# Fitting a nanobody to a bacterial MmcQ/YjbR protein

The nanobody covers a patch of a bacterial MmcQ/YjbR family DNA-binding protein where helix, strand and loop meet. Tryptophan, tyrosine and methionine side chains lie there among charged and polar neighbors.

Target sequence: MGYPWLDEYCTAKRGAVRDYKVEWDAVRYLLCDKMFAMRGTEKTGRAIITLKLLPEEGEFLRRQYADIIPGYYMNKQHWNSVYLDGAVPEDVLRGMVDKSYELLLASLTKQQRAQVTGE

Starting nanobody: QVQLVESGGGLVQAGGSLTLSCVASGRTSSIYVTGWFRQAPGKEREFVAAIWWSNGYTNYADSVKGRFTISRDDAKNTVYLQMNSLKPEETAVYYCAATESEYIGPGIEGDAYWGQGTQVTVSS

Predicted starting complex, target first:
């Protein structure tokens, strides 16, 4: 809503697959069947995107931005939700997407990484 | 394939305690998170508590925080829900659920493995 570029940015990540999970009412951005971003709503109905960070990175950003909260429905040590009707700067949100993708990429097996990179 | 079997339900007076158990069998190494849901008659199934196997992180519904504790015994492939200070409105069928993803929120019914449920009845 306030970030019209977000869907395309997530989908354009190398190897990313976008799907809409009807049962969750959420758009997922997957790499090798593992999620690096989920766009949906939190319990009061506000739109969010949920992204994986290192615990200390997430804690730092949550202190800087009221619109970044511990991740909904996920392990809150690593996952952070960003309100899409909020005021988080675009560059910060892009960086969060990039980091979430990079963490997932780094967690893949050697074979999976080779498939993503075209090896 | 993962199978989950709950136990420990029953009748208890308000203010009392119960411990629920969820024993997993089958391909349990694929499970990321195990949790408890409950469903009262005529109501939607609601989240109670979850534990993530990777680091033992726990999360609780606001309504049970401070009174319920979720824990695990890796050697027995078992997750426990200790329920203290039970209230009559917590009467429900309690279900164990396990997922192969880190997500354990609304709409997981088709993505999770579920137990058969165990009845908890809290009398006044």
């Amino acid at each position: 809503m306030g970030y019209p570029w977000l869907d395309e940015y997530c989908t354009a990540k190398r190897g990313a697959v976008r799907d809409y999970k009807v049962e969750w009412d959420a758009v997922r951005y997957l790499l090798c069947d593992k999620m690096f971003a989920m766009r949906g709503t939190e319990k009061t109905g506000r739109a969010i995107i949920t992204l994986k960070l290192l615990p200390e990175e997430g804690e730092f950003l949550r202190r800087q931005y009221a619109d970044i909260i511990p991740g909904y429905y996920m392990n809150k040590q690593h996952w952070n939700s960003v309100y899409l009707d909020g005021a988080v700067p675009e560059d910060v949100l892009r960086g969060m997407v990039d980091k979430s993708y990079e963490l997932l990429l780094a967690s893949l097996t050697k074979q999976q990484r080779a498939q993503v990179t075209g090896e | 394939q993962v199978q989950l079997v709950e136990s420990g339900g029953g009748l208890v007076q308000a203010g009392g305690s119960l411990t629920l158990s969820c024993v997993a069998s089958g391909r349990t190494s694929s499970i990321y998170v195990t949790g408890w849901f409950r469903q009262a008659p005529g109501k939607e199934r609601e989240f109670v508590a979850a534990i993530w196997w990777s680091n033992g992180y726990t999360n609780y519904a606001d309504s049970v925080k401070g009174r319920f504790t979720i824990s695990r015994d890796d050697a027995k492939n078992t997750v426990y829900l200790q329920m203290n200070s039970l209230k009559p409105e917590e009467t429900a069928v309690y279900y164990c659920a396990a997922t192969e993803s880190e997500y354990i929120g609304p709409g997981i019914e088709g993505d999770a493995y579920w137990g058969q449920g165990t009845q908890v009845t809290v009398s006044s």

All structures and outcomes here are computed, so read every effect on binding as a prediction. Residues are numbered sequentially along each chain, not by an antibody scheme. Each candidate is made from the best design so far, the incumbent, and compared with it.

## N55D+G107R

Binder Asn55, in CDR2, hydrogen-bonds to target Asn75 and Gln77, while Gly107, in CDR3, grazes target Glu23 and Trp24. What happens when both become charged?

Prediction: The candidate scores below the starting design, which stays. It has no reliable bound pose, and the effects of the two mutations cannot be separated.

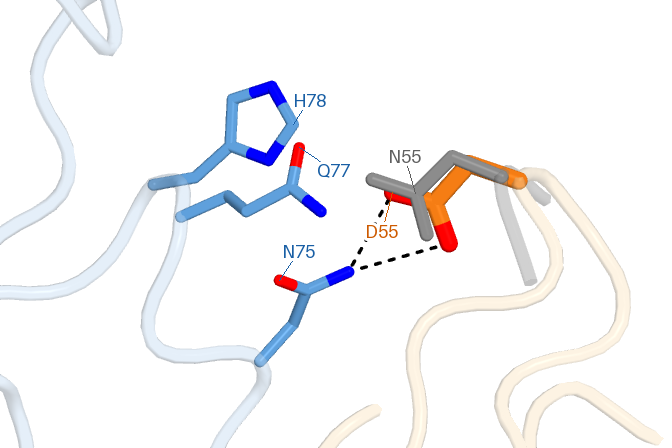
N55D is shown with the old side chain gray, the new one orange, and target Asn75, Gln77 and His78 blue. Each close-up shows one of several predicted models, with close polar atoms joined by dashes; the text follows the consensus of the predictions, so the two can differ.

## Y103N

Tyr103 in the binder's CDR3 rests against target Trp24, Met38, Tyr73 and Met74. How does asparagine fare here?

Prediction: It is far inferior by the score, and the nanobody's placement becomes uncertain. A small polar amide probably cannot replace a ring among these aromatic and sulfur-containing side chains.

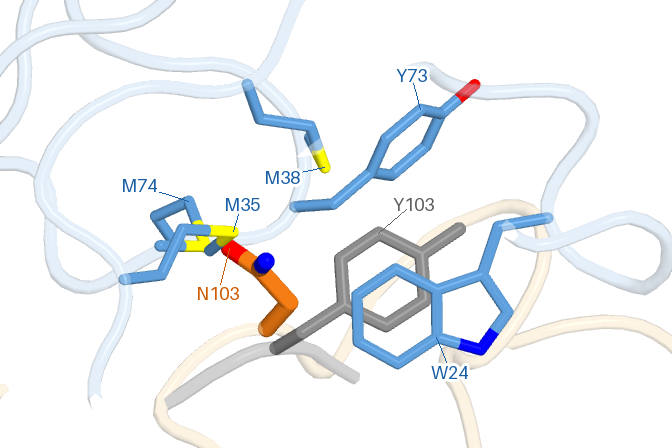
Y103N is overlaid on the earlier pose, among target Trp24, Met38, Tyr73 and Met74.

## N55G

Glycine removes the side chain of binder Asn55, the hydrogen-bond partner of target Asn75 and Gln77. Which way does the design move?

Prediction: This candidate scores above the incumbent, so N55G is carried forward. Gly55 makes no lasting target contact. Its backbone freedom may suit the CDR2 turn, and exposed hydrogen bonds are often worth little because water competes for them.

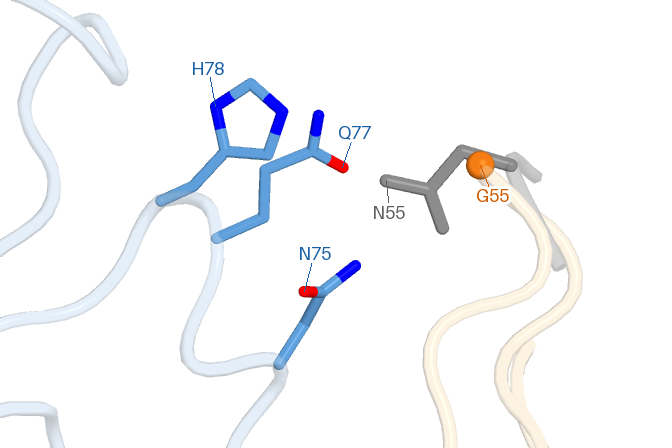
N55G appears beside target Asn75, Gln77 and His78.

## E102V+Y103D

In CDR3, binder Glu102 forms a salt bridge with target Lys52, lies against Met74 and Trp79, and hydrogen-bonds to Trp79. Binder Tyr103 occupies the hydrophobic patch around target Met38. What do valine and aspartate do?

Prediction: The pair falls far below the incumbent, with no dependable pose. Putting a carboxylate in a hydrophobic patch is probably costly, though losing the glutamate may contribute too.

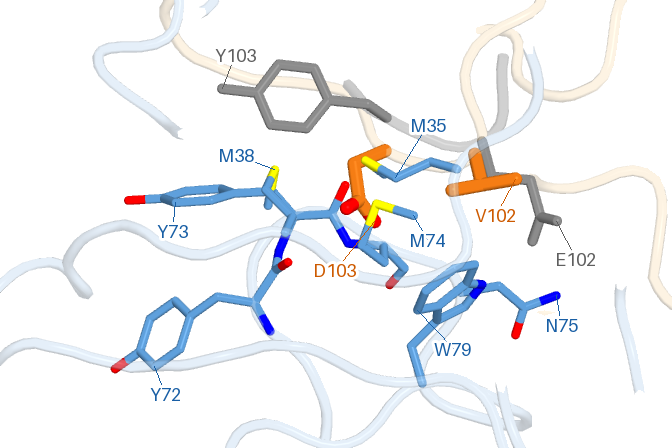
E102V+Y103D is overlaid on the earlier pose, near target Met38, Tyr73, Met74 and Trp79.

## G107R

Binder Gly107 only brushes target Glu23 and Trp24. What does arginine do on its own?

Prediction: The candidate is far inferior by the score and cannot be placed with confidence. A nearby target glutamate is apparently not enough to make a positive charge favorable in this version of the nanobody.

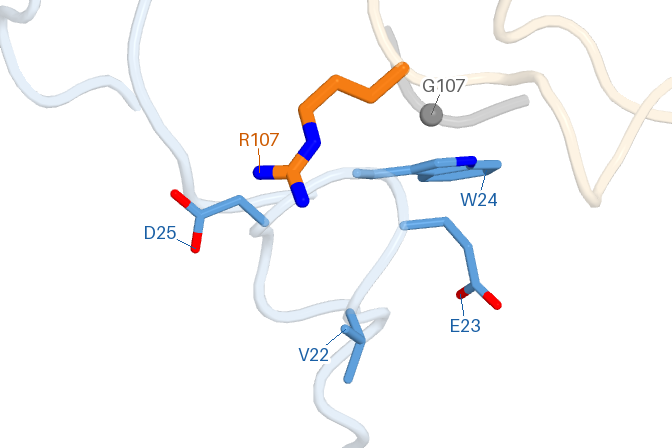
G107R is drawn with target Val22, Glu23, Trp24 and Asp25.

## P106N

Pro106 in the binder's CDR3 lies against target Tyr73. How does asparagine compare?

Prediction: It scores far below the incumbent, and no clear pose emerges. Proline restricts the backbone and offers a nonpolar ring to the tyrosine, so the mutation may cost both loop shape and packing.

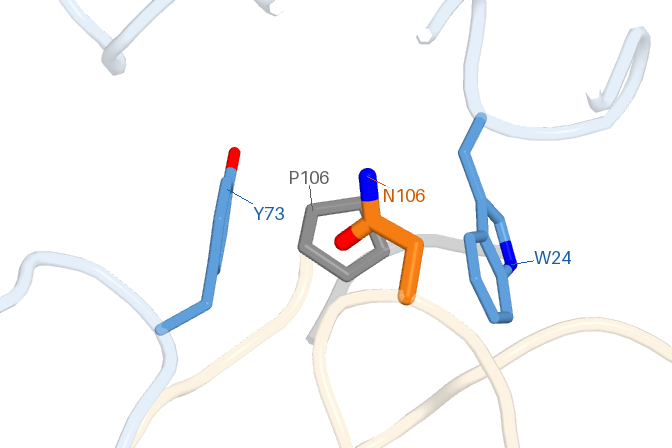
P106N is shown near target Trp24 and Tyr73.

## G107D+D111V

Binder Gly107 skims target Glu23 and Trp24. Asp111, also in CDR3, forms a salt bridge with target Lys21 and a hydrogen bond with Trp24. What follows from relocating the negative charge?

Prediction: The result is far inferior by the score, with an uncertain pose. Valine cannot make aspartate's polar contacts, and Asp107 might repel target Glu23, but neither explanation is isolated.

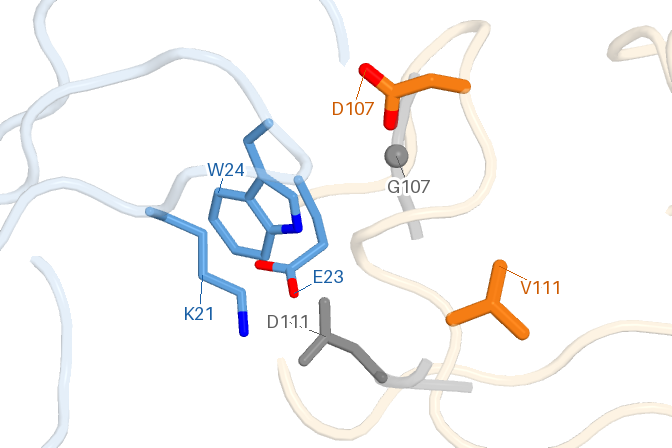
G107D+D111V is overlaid on the earlier pose, beside target Lys21, Glu23 and Trp24.

## G105F

Binder Gly105, in CDR3, makes only glancing contact with target Tyr73. What does adding an aromatic ring do?

Prediction: The candidate lands far below the incumbent and lacks a trustworthy pose. The loop may need glycine's small size or unusual backbone angles here.

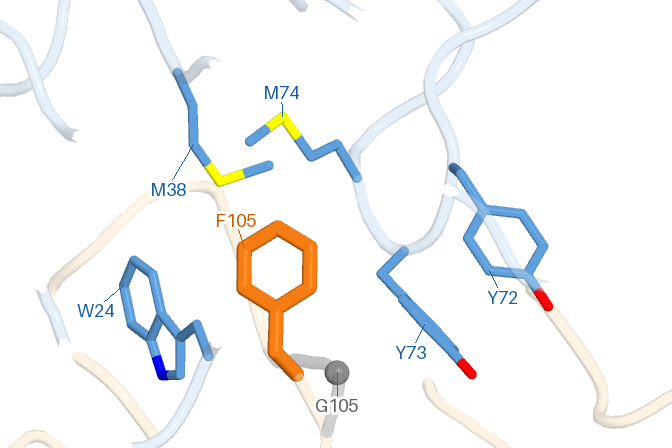
G105F is drawn among target Trp24, Met38, Tyr73 and Met74.

## I104F

Binder Ile104, in CDR3, shares a backbone-to-backbone hydrogen bond with target Tyr73. How does phenylalanine fare at this position?

Prediction: It is superior by the score and joins N55G in the incumbent. Phe104 keeps the same backbone bond, so the contacts do not explain the gain. A main-chain contact can leave the side chain free to vary.

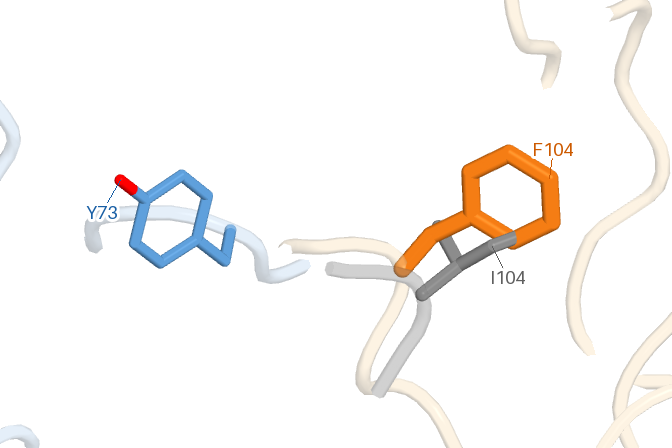
I104F appears next to target Tyr73.

## S101T

Ser101 in the binder's CDR3 lightly touches target Trp24. What difference does threonine's extra methyl group make?

Prediction: The candidate scores above the incumbent and replaces it. Thr101 now packs against target Trp24, and binder Trp52 gains contact with target Tyr73, while binder Glu102 loses its salt bridge to target Lys52. The added packing plausibly outweighs that loss.

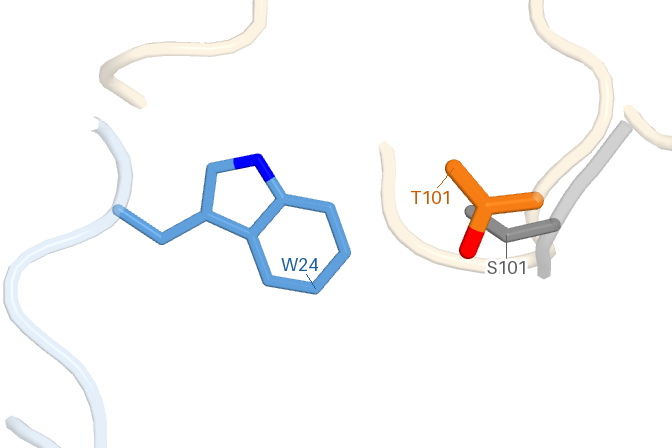
S101T is shown with target Trp24.

## Y32K+G107R

Binder Tyr32, in CDR1, has no persistent target contact, and Gly107 just reaches target Glu23 and Trp24. What happens when both become positive?

Prediction: Together they are superior by the score, and both are kept. Lys32 makes no steady contact, and Arg107 still only grazes the same residues. Elsewhere, the backbone of binder Gly110 gains a hydrogen bond to target Glu23, binder Asp111 comes near that like-charged glutamate, and Thr101 loses its packing on target Trp24.

CDR3 may have settled differently. Since G107R was tried alone, I104F and S101T have arrived as well as Y32K, so the reversal cannot be assigned to any one of them.

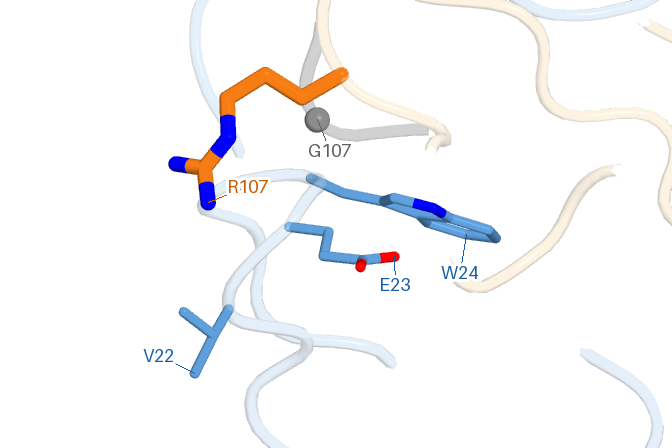
G107R is drawn beside target Val22, Glu23 and Trp24.

## Y57R+P106S

Binder Tyr57, in CDR2, leans on target Lys76 and Gln77, and binder Pro106 on target Tyr73. How do arginine and serine compare?

Prediction: They score far below the incumbent, without a reliable pose. Losing proline may be enough, as P106N suggests, although arginine near target Lys76 could add repulsion.

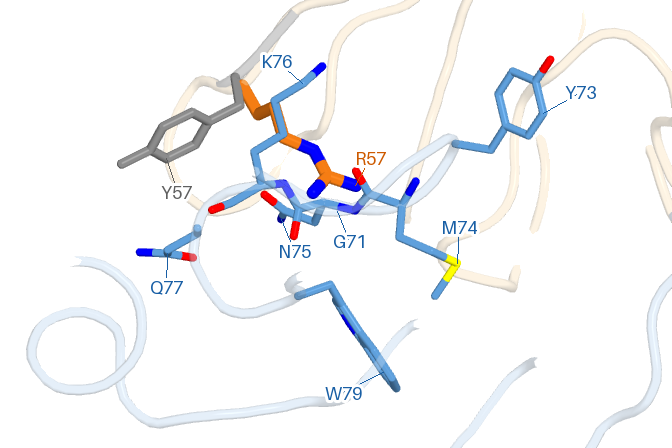
Y57R is overlaid on the earlier pose, near target Asn75, Lys76 and Gln77.

## G55P

Binder Gly55 now brushes target Gln77. What does proline do to this turn?

Prediction: The candidate is far inferior by the score. Pro55 still grazes Gln77, but binder Ser54 loses its hydrogen bond to that residue and Tyr57 its packing on it. Binder Glu102 gains packing on target Trp79. Proline's constrained backbone probably distorts CDR2, consistent with glycine's advantage here.

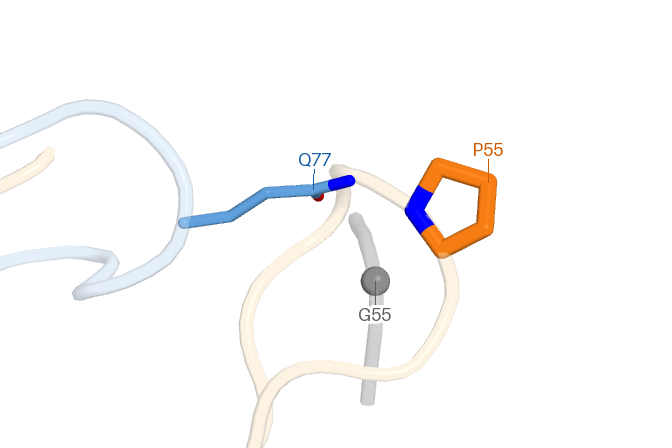
G55P appears beside target Gln77.

## Y103W

Binder Tyr103 nestles among target Trp24, Met38, Tyr73 and Met74. How does a larger aromatic side chain fare?

Prediction: Tryptophan scores below the incumbent. It touches the same residues, but target Glu23 loses its hydrogen bond with binder Gly110 and its proximity to Asp111. The larger ring may preserve the packing while displacing the rest of CDR3.

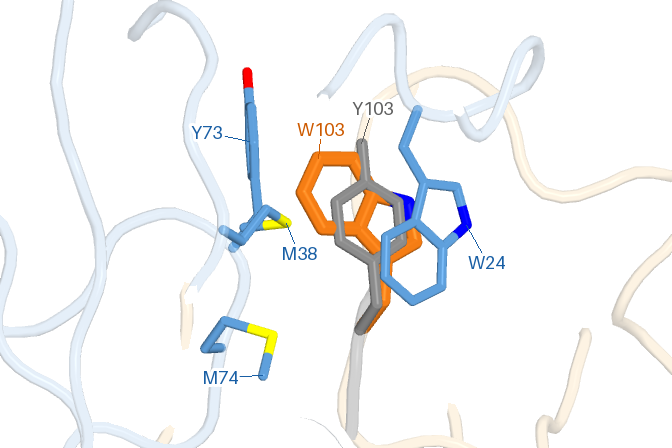
Y103W is shown among target Trp24, Met38, Tyr73 and Met74.

## W52P

Trp52 in the binder's CDR2 covers target Tyr73, Met74 and Asn75. What follows when proline takes its place?

Prediction: The candidate is far inferior by the score, and its pose is unresolved. Proline removes a broad packing surface and may also disturb the backbone leading into the turn.

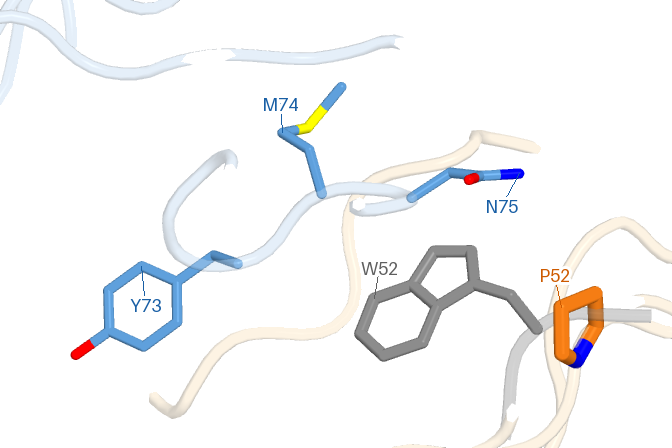
W52P is drawn with target Tyr73, Met74 and Asn75.

## The resulting design: Y32K+N55G+S101T+I104F+G107R

The best design scores far above the start, and its predicted interface is moderately confident.

Final sequence: QVQLVESGGGLVQAGGSLTLSCVASGRTSSIKVTGWFRQAPGKEREFVAAIWWSGGYTNYADSVKGRFTISRDDAKNTVYLQMNSLKPEETAVYYCAATETEYFGPRIEGDAYWGQGTQVTVSS

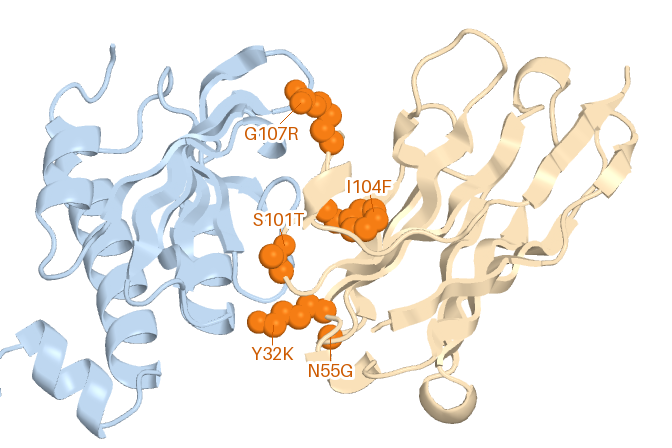
The whole complex shows the target in pale blue and the binder in pale orange, with mutated side chains as orange spheres.

## What this target wants

The predictions favor aromatic packing around target Trp24, Met38, Tyr73 and Met74. On the binder, that means tyrosine at 103, supported by Trp52 and Pro106. Phenylalanine is preferred at 104, whose backbone bonds to target Tyr73, threonine at 101, and glycine at 55 and 105.

Around this center, the favored design keeps binder Ser54 and Tyr57 against the target's Asn75 to Gln77 loop, Glu102 bonded to target Trp79, and Asp111 paired with target Lys21. Arg107 is favored only in the design that also carries Lys32, Thr101 and Phe104.

The predictions argue against small polar residues at 103 or 106, a larger ring at 103, bulk at 105, and proline at 52 or 55.